Student: The target is a ubiquitin-like domain-containing protein from Holdemania, possibly just one domain of it, and the binder is a nanobody.

Target sequence: MGKEVLLCFELVCSGARFECSVDPALSLQEIVEGLQEMCPAEIREEFDLSQPLILCDAQEHKILDEQKTAAQLRLDDGFKILIY

Starting nanobody: EVQLVESGGGLVQAGGSLRLFCAASGFTDSISIMAWLRQAPGKRREWVAYINRRGTTRYADSVRDRFTISRDNAKNTVSLQMNSLKPEDTAIYFCAAIVYLNHLNYRNPEAYDHWGQGTQVTVSS

Predicted complex (target, then binder):
Amino acid sequence: MGKEVLLCFELVCSGARFECSVDPALSLQEIVEGLQEMCPAEIREEFDLSQPLILCDAQEHKILDEQKTAAQLRLDDGFKILIY
Amino acid sequence: EVQLVESGGGLVQAGGSLRLFCAASGFTDSISIMAWLRQAPGKRREWVAYINRRGTTRYADSVRDRFTISRDNAKNTVSLQMNSLKPEDTAIYFCAAIVYLNHLNYRNPEAYDHWGQGTQVTVSS
Repeated sequence: MGKEVLLCFELVCSGARFECSVDPALSLQEIVEGLQEMCPAEIREEFDLSQPLILCDAQEHKILDEQKTAAQLRLDDGFKILIY
Repeated sequence: EVQLVESGGGLVQAGGSLRLFCAASGFTDSISIMAWLRQAPGKRREWVAYINRRGTTRYADSVRDRFTISRDNAKNTVSLQMNSLKPEDTAIYFCAAIVYLNHLNYRNPEAYDHWGQGTQVTVSS
């Protein structure tokens, strides 16, 4: 029941990369909100300066609908997301 | 250090309403997620609702549309308005918080690192 999905993120501006295990029932918007809470102050400031954020599938180069959950988007372990 | 204190529990008839309060003190700026969980007799502790720092909320299916979680940042309090109460809502209700956020899994009780003492809610038929 508590199955999590490991997602990989890259902030395109700085090139900062990190991984985070998430509840697949969370929307991408909620996931980004959590990432901002997890990051060191200097990385968090980059999130603030980059509003509004655009989330892209790193492989397909498609914009992801942030209102959808990781489950609805069928994101699997190791899925890479670019954050502009 | 973060400390959580619940209040507002009690005895109420089915169909009634009750409002729980949780006061947070200490390093409250460090709190990422606040939540209510409950434990009915003979059952495991289960998640009821959570609210993040930005005000985003989620509810367990069993309480959706009947319970409302709210956060007052000025008073460092979280409340749970419980309407249309049923006997199956009888439980000890705990206020909990995540300070050390490392997994984004707020429905799992094990994710919560700070807990209040609990307050009893009893719904009679």

Where do they meet?

Tutor: The target's site spans a helix bearing E30, E33, G34, E37 and M38, a strand from C20 to V22, and loop residues including E4, D23 and L26. The nanobody's CDR2 faces the helix, while CDR3 reaches across helix, strand and loops. Numbering is sequential along each chain, with no antibody scheme. All structures and outcomes here are computed, and none is measured experimentally.

Student: Suppose I claim that the R58→S, A111→R variant and the start bind about equally. True or false?

Tutor: False; the variant is predicted to bind better. Binder position 58 gives up a salt bridge to target E30 and a hydrogen bond to the A25 backbone, while R111 in CDR3 just grazes target E4. Elsewhere, binder S32 gains a hydrogen bond to target E37, and binder L101 and H103 lose contacts with M38 and E4. Neither mutation can be credited alone, and both carry forward.

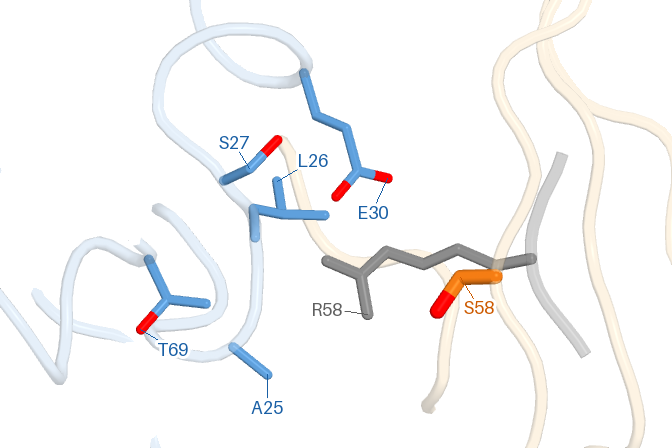
R58→S near target A25, L26 and E30, with the old side chain gray, the new one orange and target residues blue. Throughout, dashed lines are the polar contacts of just the one model drawn; some don't hold up in repeat predictions, and the text doesn't count them.

Student: Could R53→L with L104→W weaken the interaction?

Tutor: Yes, the prediction is far worse, with no reliable placement of the nanobody. In the best design so far, binder R53 pairs with target E37, and binder L104 nestles among C20, V22, I31, G34 and M38. Leucine cannot replace that charge, and tryptophan may be too large for the hydrophobic patch.

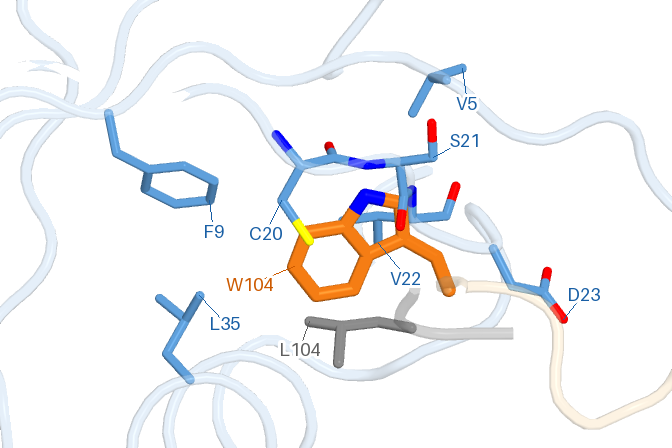
L104→W laid onto the earlier pose, near target C20, V22 and L35.

Student: With Y50→N and L101→V, would the binder hold on more firmly?

Tutor: No, it is expected to hold far less firmly. N50 in CDR2 keeps the hydrogen bond to target E30, and V101 in CDR3 rests against target E37 and M38 instead of G34 and E37. Some contacts appear elsewhere, but binder S32 and R53 lose packing against E37, and binder L104 loses its backbone bond to S21. The shorter side chains may seat the loops less well.

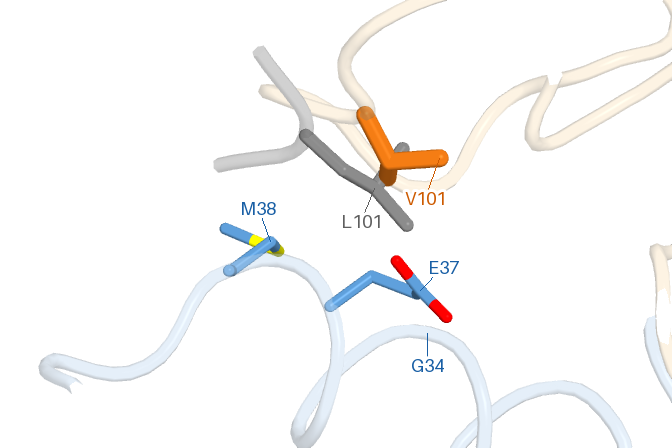
L101→V beside target G34, E37 and M38.

Student: Is it true that N105→Y with R107→N binds about as well as the best design so far?

Tutor: No, predicted binding is far worse, and no dependable pose emerges. Before the change, binder N105 hydrogen-bonds to target E4 and lies against D23, which forms a salt bridge with binder R107. A bulky ring and a lost positive charge could each unsettle this acidic corner.

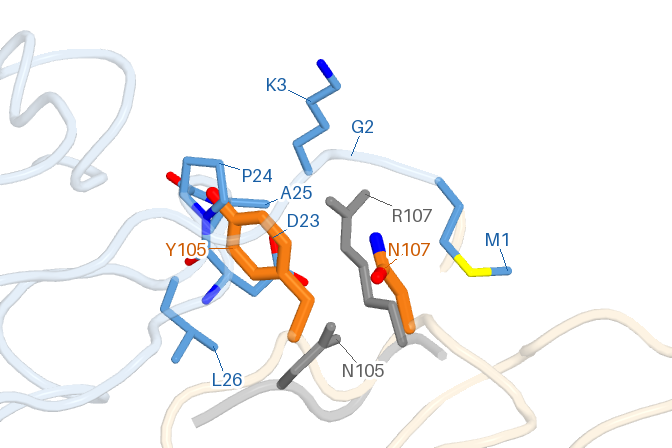
N105→Y and R107→N laid onto the earlier pose, near target K3, D23 and A25.

Student: Might N52→L with N108→R weaken binding?

Tutor: Yes, the predicted weakening is large. Leucine cannot make the hydrogen bond from binder N52 to target E33, and R108 finds no steady partner where N108 brushes target M1. The pose shifts, and binder S32, R54 and T56 lose contacts with the helix. Losing a polar group in CDR2 may contribute.

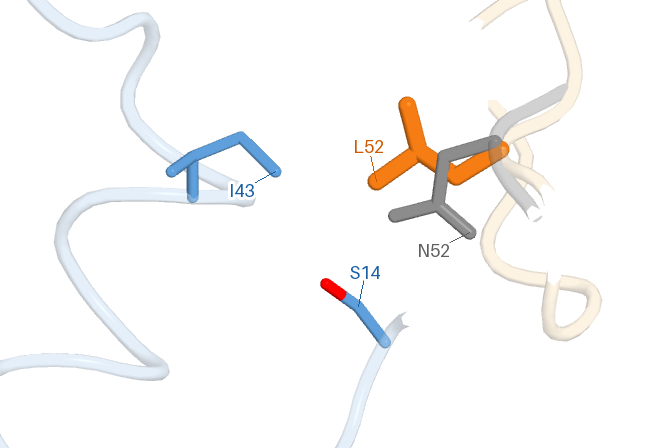
N52→L with the old binder laid onto the new pose, showing target S14 and I43.

Student: Would N102→D give a firmer hold?

Tutor: Yes, the modelled hold is firmer, and D102 carries forward. Either residue at this CDR3 position only skims target M38, so direct contact does not explain the gain. Binder L101 now meets M38 and binder R54 meets target L49, while binder S32 loses packing against E37. The effect may come through how the loop sits.

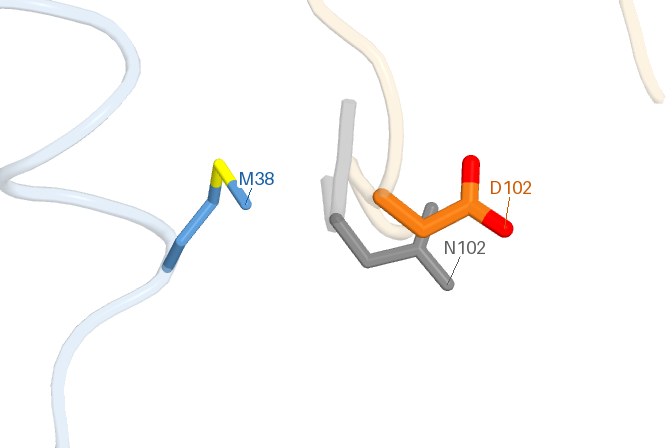
N102→D beside target M38.

Student: True or false: S32→R with L101→V leaves binding about equal?

Tutor: False; it is predicted to be far worse. In CDR1, R32 replaces serine's hydrogen bond to target E37 with a salt bridge, packing and a bond to its backbone. Binder V101, however, keeps target M38 but loses G34 and E37. Valine's shorter reach is a suspect, since both variants carrying it fare badly, though neither isolates it.

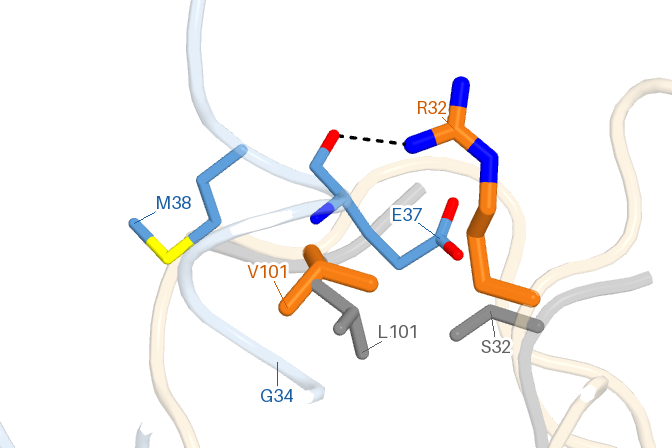
S32→R and L101→V near target G34, E37 and M38.

Student: Could S32→K with H103→P loosen the interaction?

Tutor: Yes, greatly, according to the prediction, which cannot place the binder with confidence. The mutations replace binder S32, hydrogen-bonded to target E37, and binder H103, resting against target S21. Proline restricts the backbone and might distort neighbouring L104's pairing with the target strand, but lysine could also contribute.

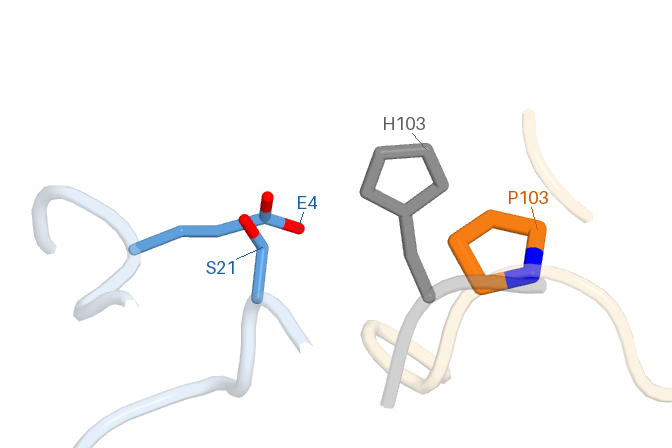
H103→P near target E4 and S21.

Student: Would the binder grip more firmly with Y106→H?

Tutor: No, its expected grip is far weaker, and its pose is uncertain. Y106 in CDR3 lies against target L26, and the smaller, more polar histidine may cover that leucine poorly or support the loop less well. Here the loss belongs to a single mutation.

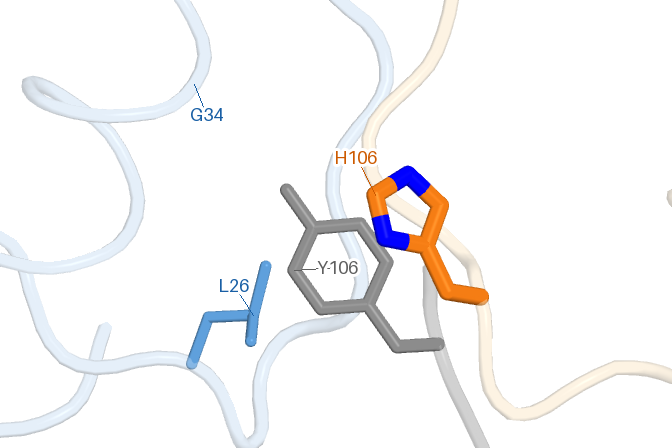
Y106→H near target L26 and G34.

Student: Say I claim that N105→D with R107→L matches the best design so far. Does that hold?

Tutor: No, computed binding is far worse, without a trustworthy pose. D105 would put negative charge where binder N105 meets target E4 and D23, while L107 removes the salt bridge to D23. Repulsion and lost attraction are both plausible causes.

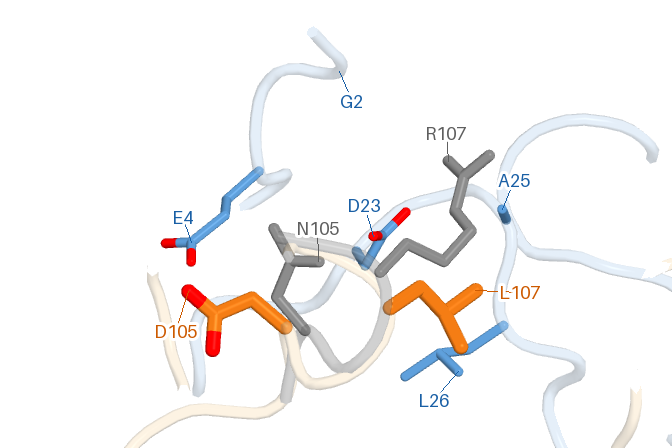
N105→D and R107→L near target E4, D23 and A25.

Student: Could N52→H with N105→W weaken the interaction?

Tutor: Yes, it is predicted to be much weaker, and the binder's position is unresolved. The original asparagines hydrogen-bond to target E33 and E4, respectively. Both new rings can donate hydrogen bonds, but they may not fit where the compact amides do.

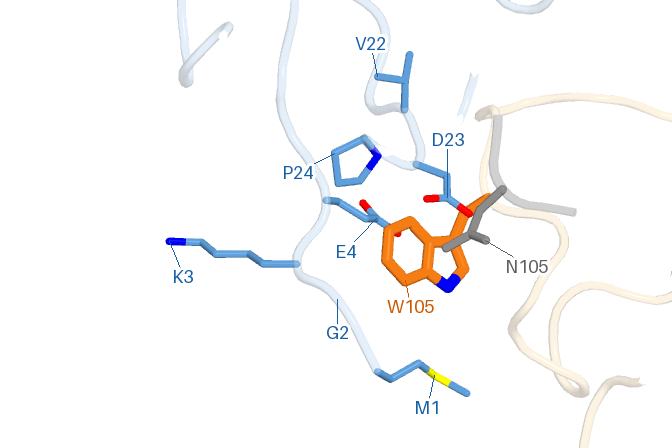
N105→W near target E4, V22 and D23.

Student: With N52→P alone, would the hold be firmer?

Tutor: No, it is modelled as less firm. Proline has no donor to keep the hydrogen bond to target E33. Binder R54 also loses packing against target E33 and L49, and binder S32 loses its bond to E37. New bonds from binder T56 to E33 and binder H103 to E4 apparently do not compensate.

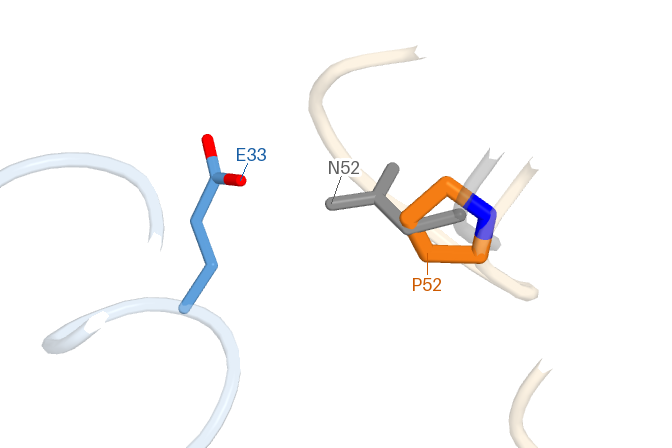
N52→P beside target E33.

Student: True or false: the R54→K variant and the best design so far bind about equally?

Tutor: True, they are predicted to be about equal, and R54 stays. Lysine at this CDR2 position still lies against target E33 and trades contact with L49 for a hydrogen bond to Q36, while binder S32 loses its bond to E37. Either long, positive side chain seems to suit the acidic helix.

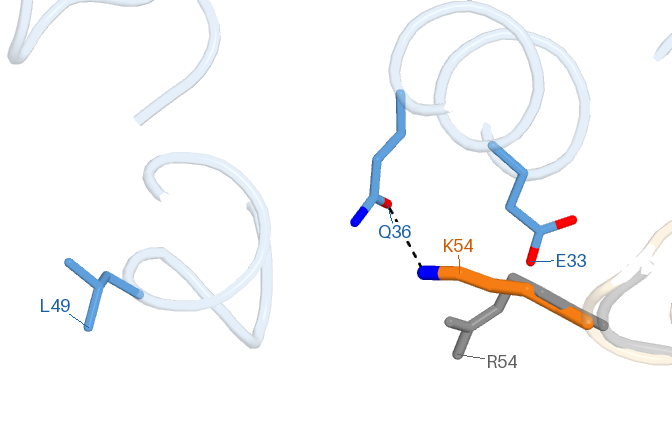
R54→K near target E33, Q36 and L49.

Student: Might N52→D with R53→T weaken binding?

Tutor: Yes, the expected loss is large, and no convincing complex emerges. Aspartate would replace a hydrogen-bond donor with negative charge beside target E33, and threonine cannot keep the salt bridge to target E37. Both probably make CDR2 a poorer match for these glutamates.

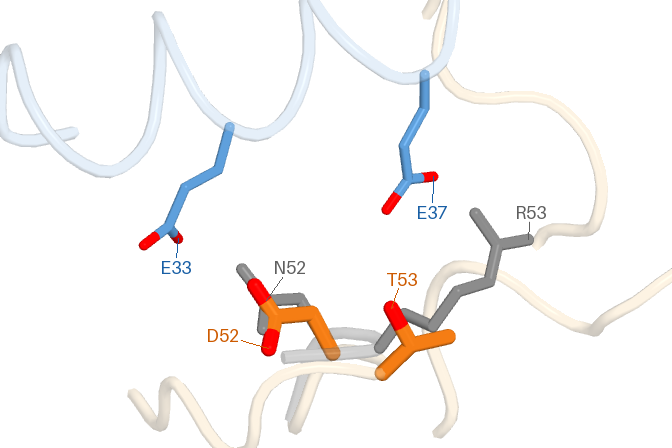
N52→D and R53→T laid onto the earlier pose, near target E33 and E37.

Student: Would I33→V with H103→S hold the target more firmly?

Tutor: No, less firmly in the prediction. Binder position 33, in CDR1, has no steady target contact either way. Binder S103 loses histidine's packing against target S21 and only brushes M38. Serine may be too small, although an indirect effect of V33 remains possible.

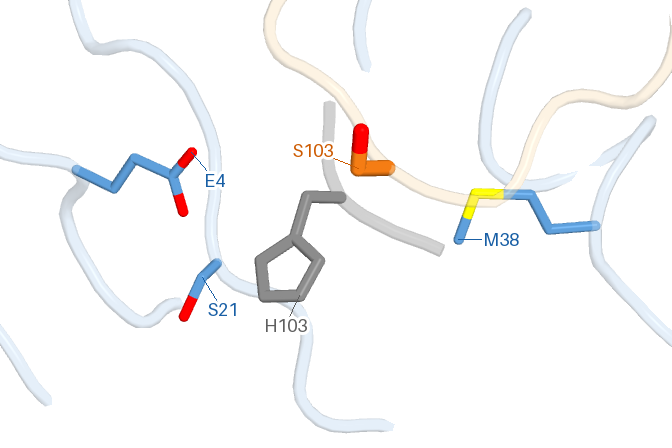
H103→S with target E4, S21 and M38.

Student: My claim is that N52→T with H103→T binds about as well as the best design so far. True or false?

Tutor: False; it is predicted to bind better, and both mutations are kept. Binder T52 retains the hydrogen bond to target E33 and adds packing there, while binder T103 still rests against S21. Binder R54 trades target L49 for a bond to Q36, and binder S32 and L101 lose contacts with E37 and G34. Threonine's hydroxyl and methyl groups may offer bonding and packing in little space, though the two mutations' shares cannot be separated.

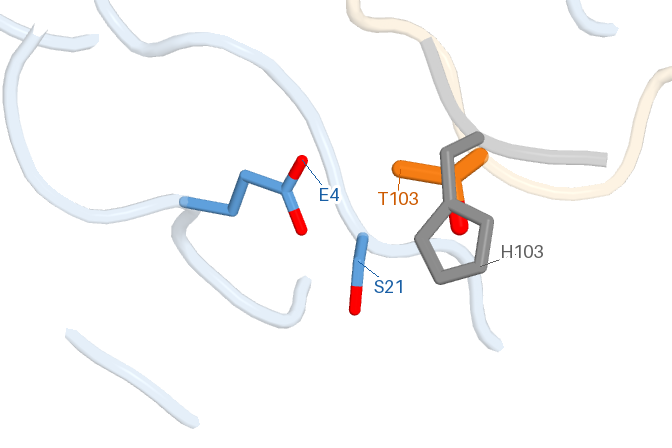
H103→T near target E4 and S21.

Student: Which design ranks best overall?

Tutor: The one carrying N52→T, R58→S, N102→D, H103→T and A111→R. It is predicted to bind far better than the start, with a confidently modelled interface.

Its sequence: EVQLVESGGGLVQAGGSLRLFCAASGFTDSISIMAWLRQAPGKRREWVAYITRRGTTSYADSVRDRFTISRDNAKNTVSLQMNSLKPEDTAIYFCAAIVYLDTLNYRNPERYDHWGQGTQVTVSS

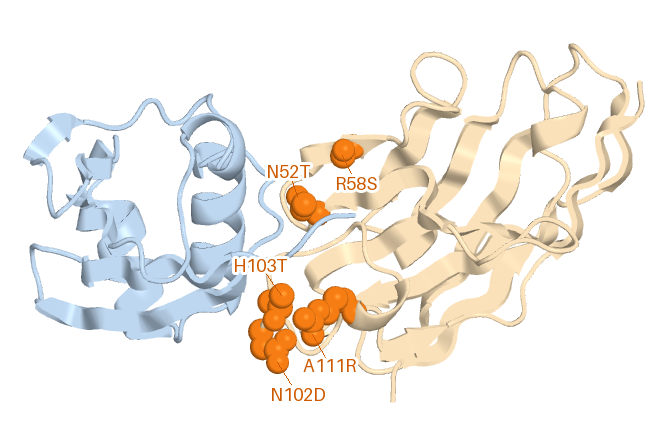
The whole final complex, with the target pale blue, the binder pale orange and side chains that differ from the start as orange spheres.

Student: So what does this target want from a binder?

Tutor: The predictions favor hydrogen-bond donors and positive charges around a hydrophobic centre. At that centre, binder L104 fits between the target's helix and strand and pairs its backbone with S21 and D23, while binder L101 covers E37 and M38. In CDR2, they favor a compact donor such as threonine at 52 facing target E33, arginine at 53 for E37, and arginine or lysine at 54. Binder Y50 and T56 add hydrogen bonds to the helix.

In CDR3, they favor threonine at 103 against target S21, and a small neutral amide at 105 with arginines at 107 and 111 for target D23 and E4. They also favor binder D102 and Y106, although neither has a steady contact in the final complex.

They argue against proline at binder position 52 and histidine at 106. With less certainty, because these mutations come in pairs, they also disfavor aspartate at 52 or 105, bulky rings at 104 or 105, valine at 101, and losing the positive charge at 53 or 107.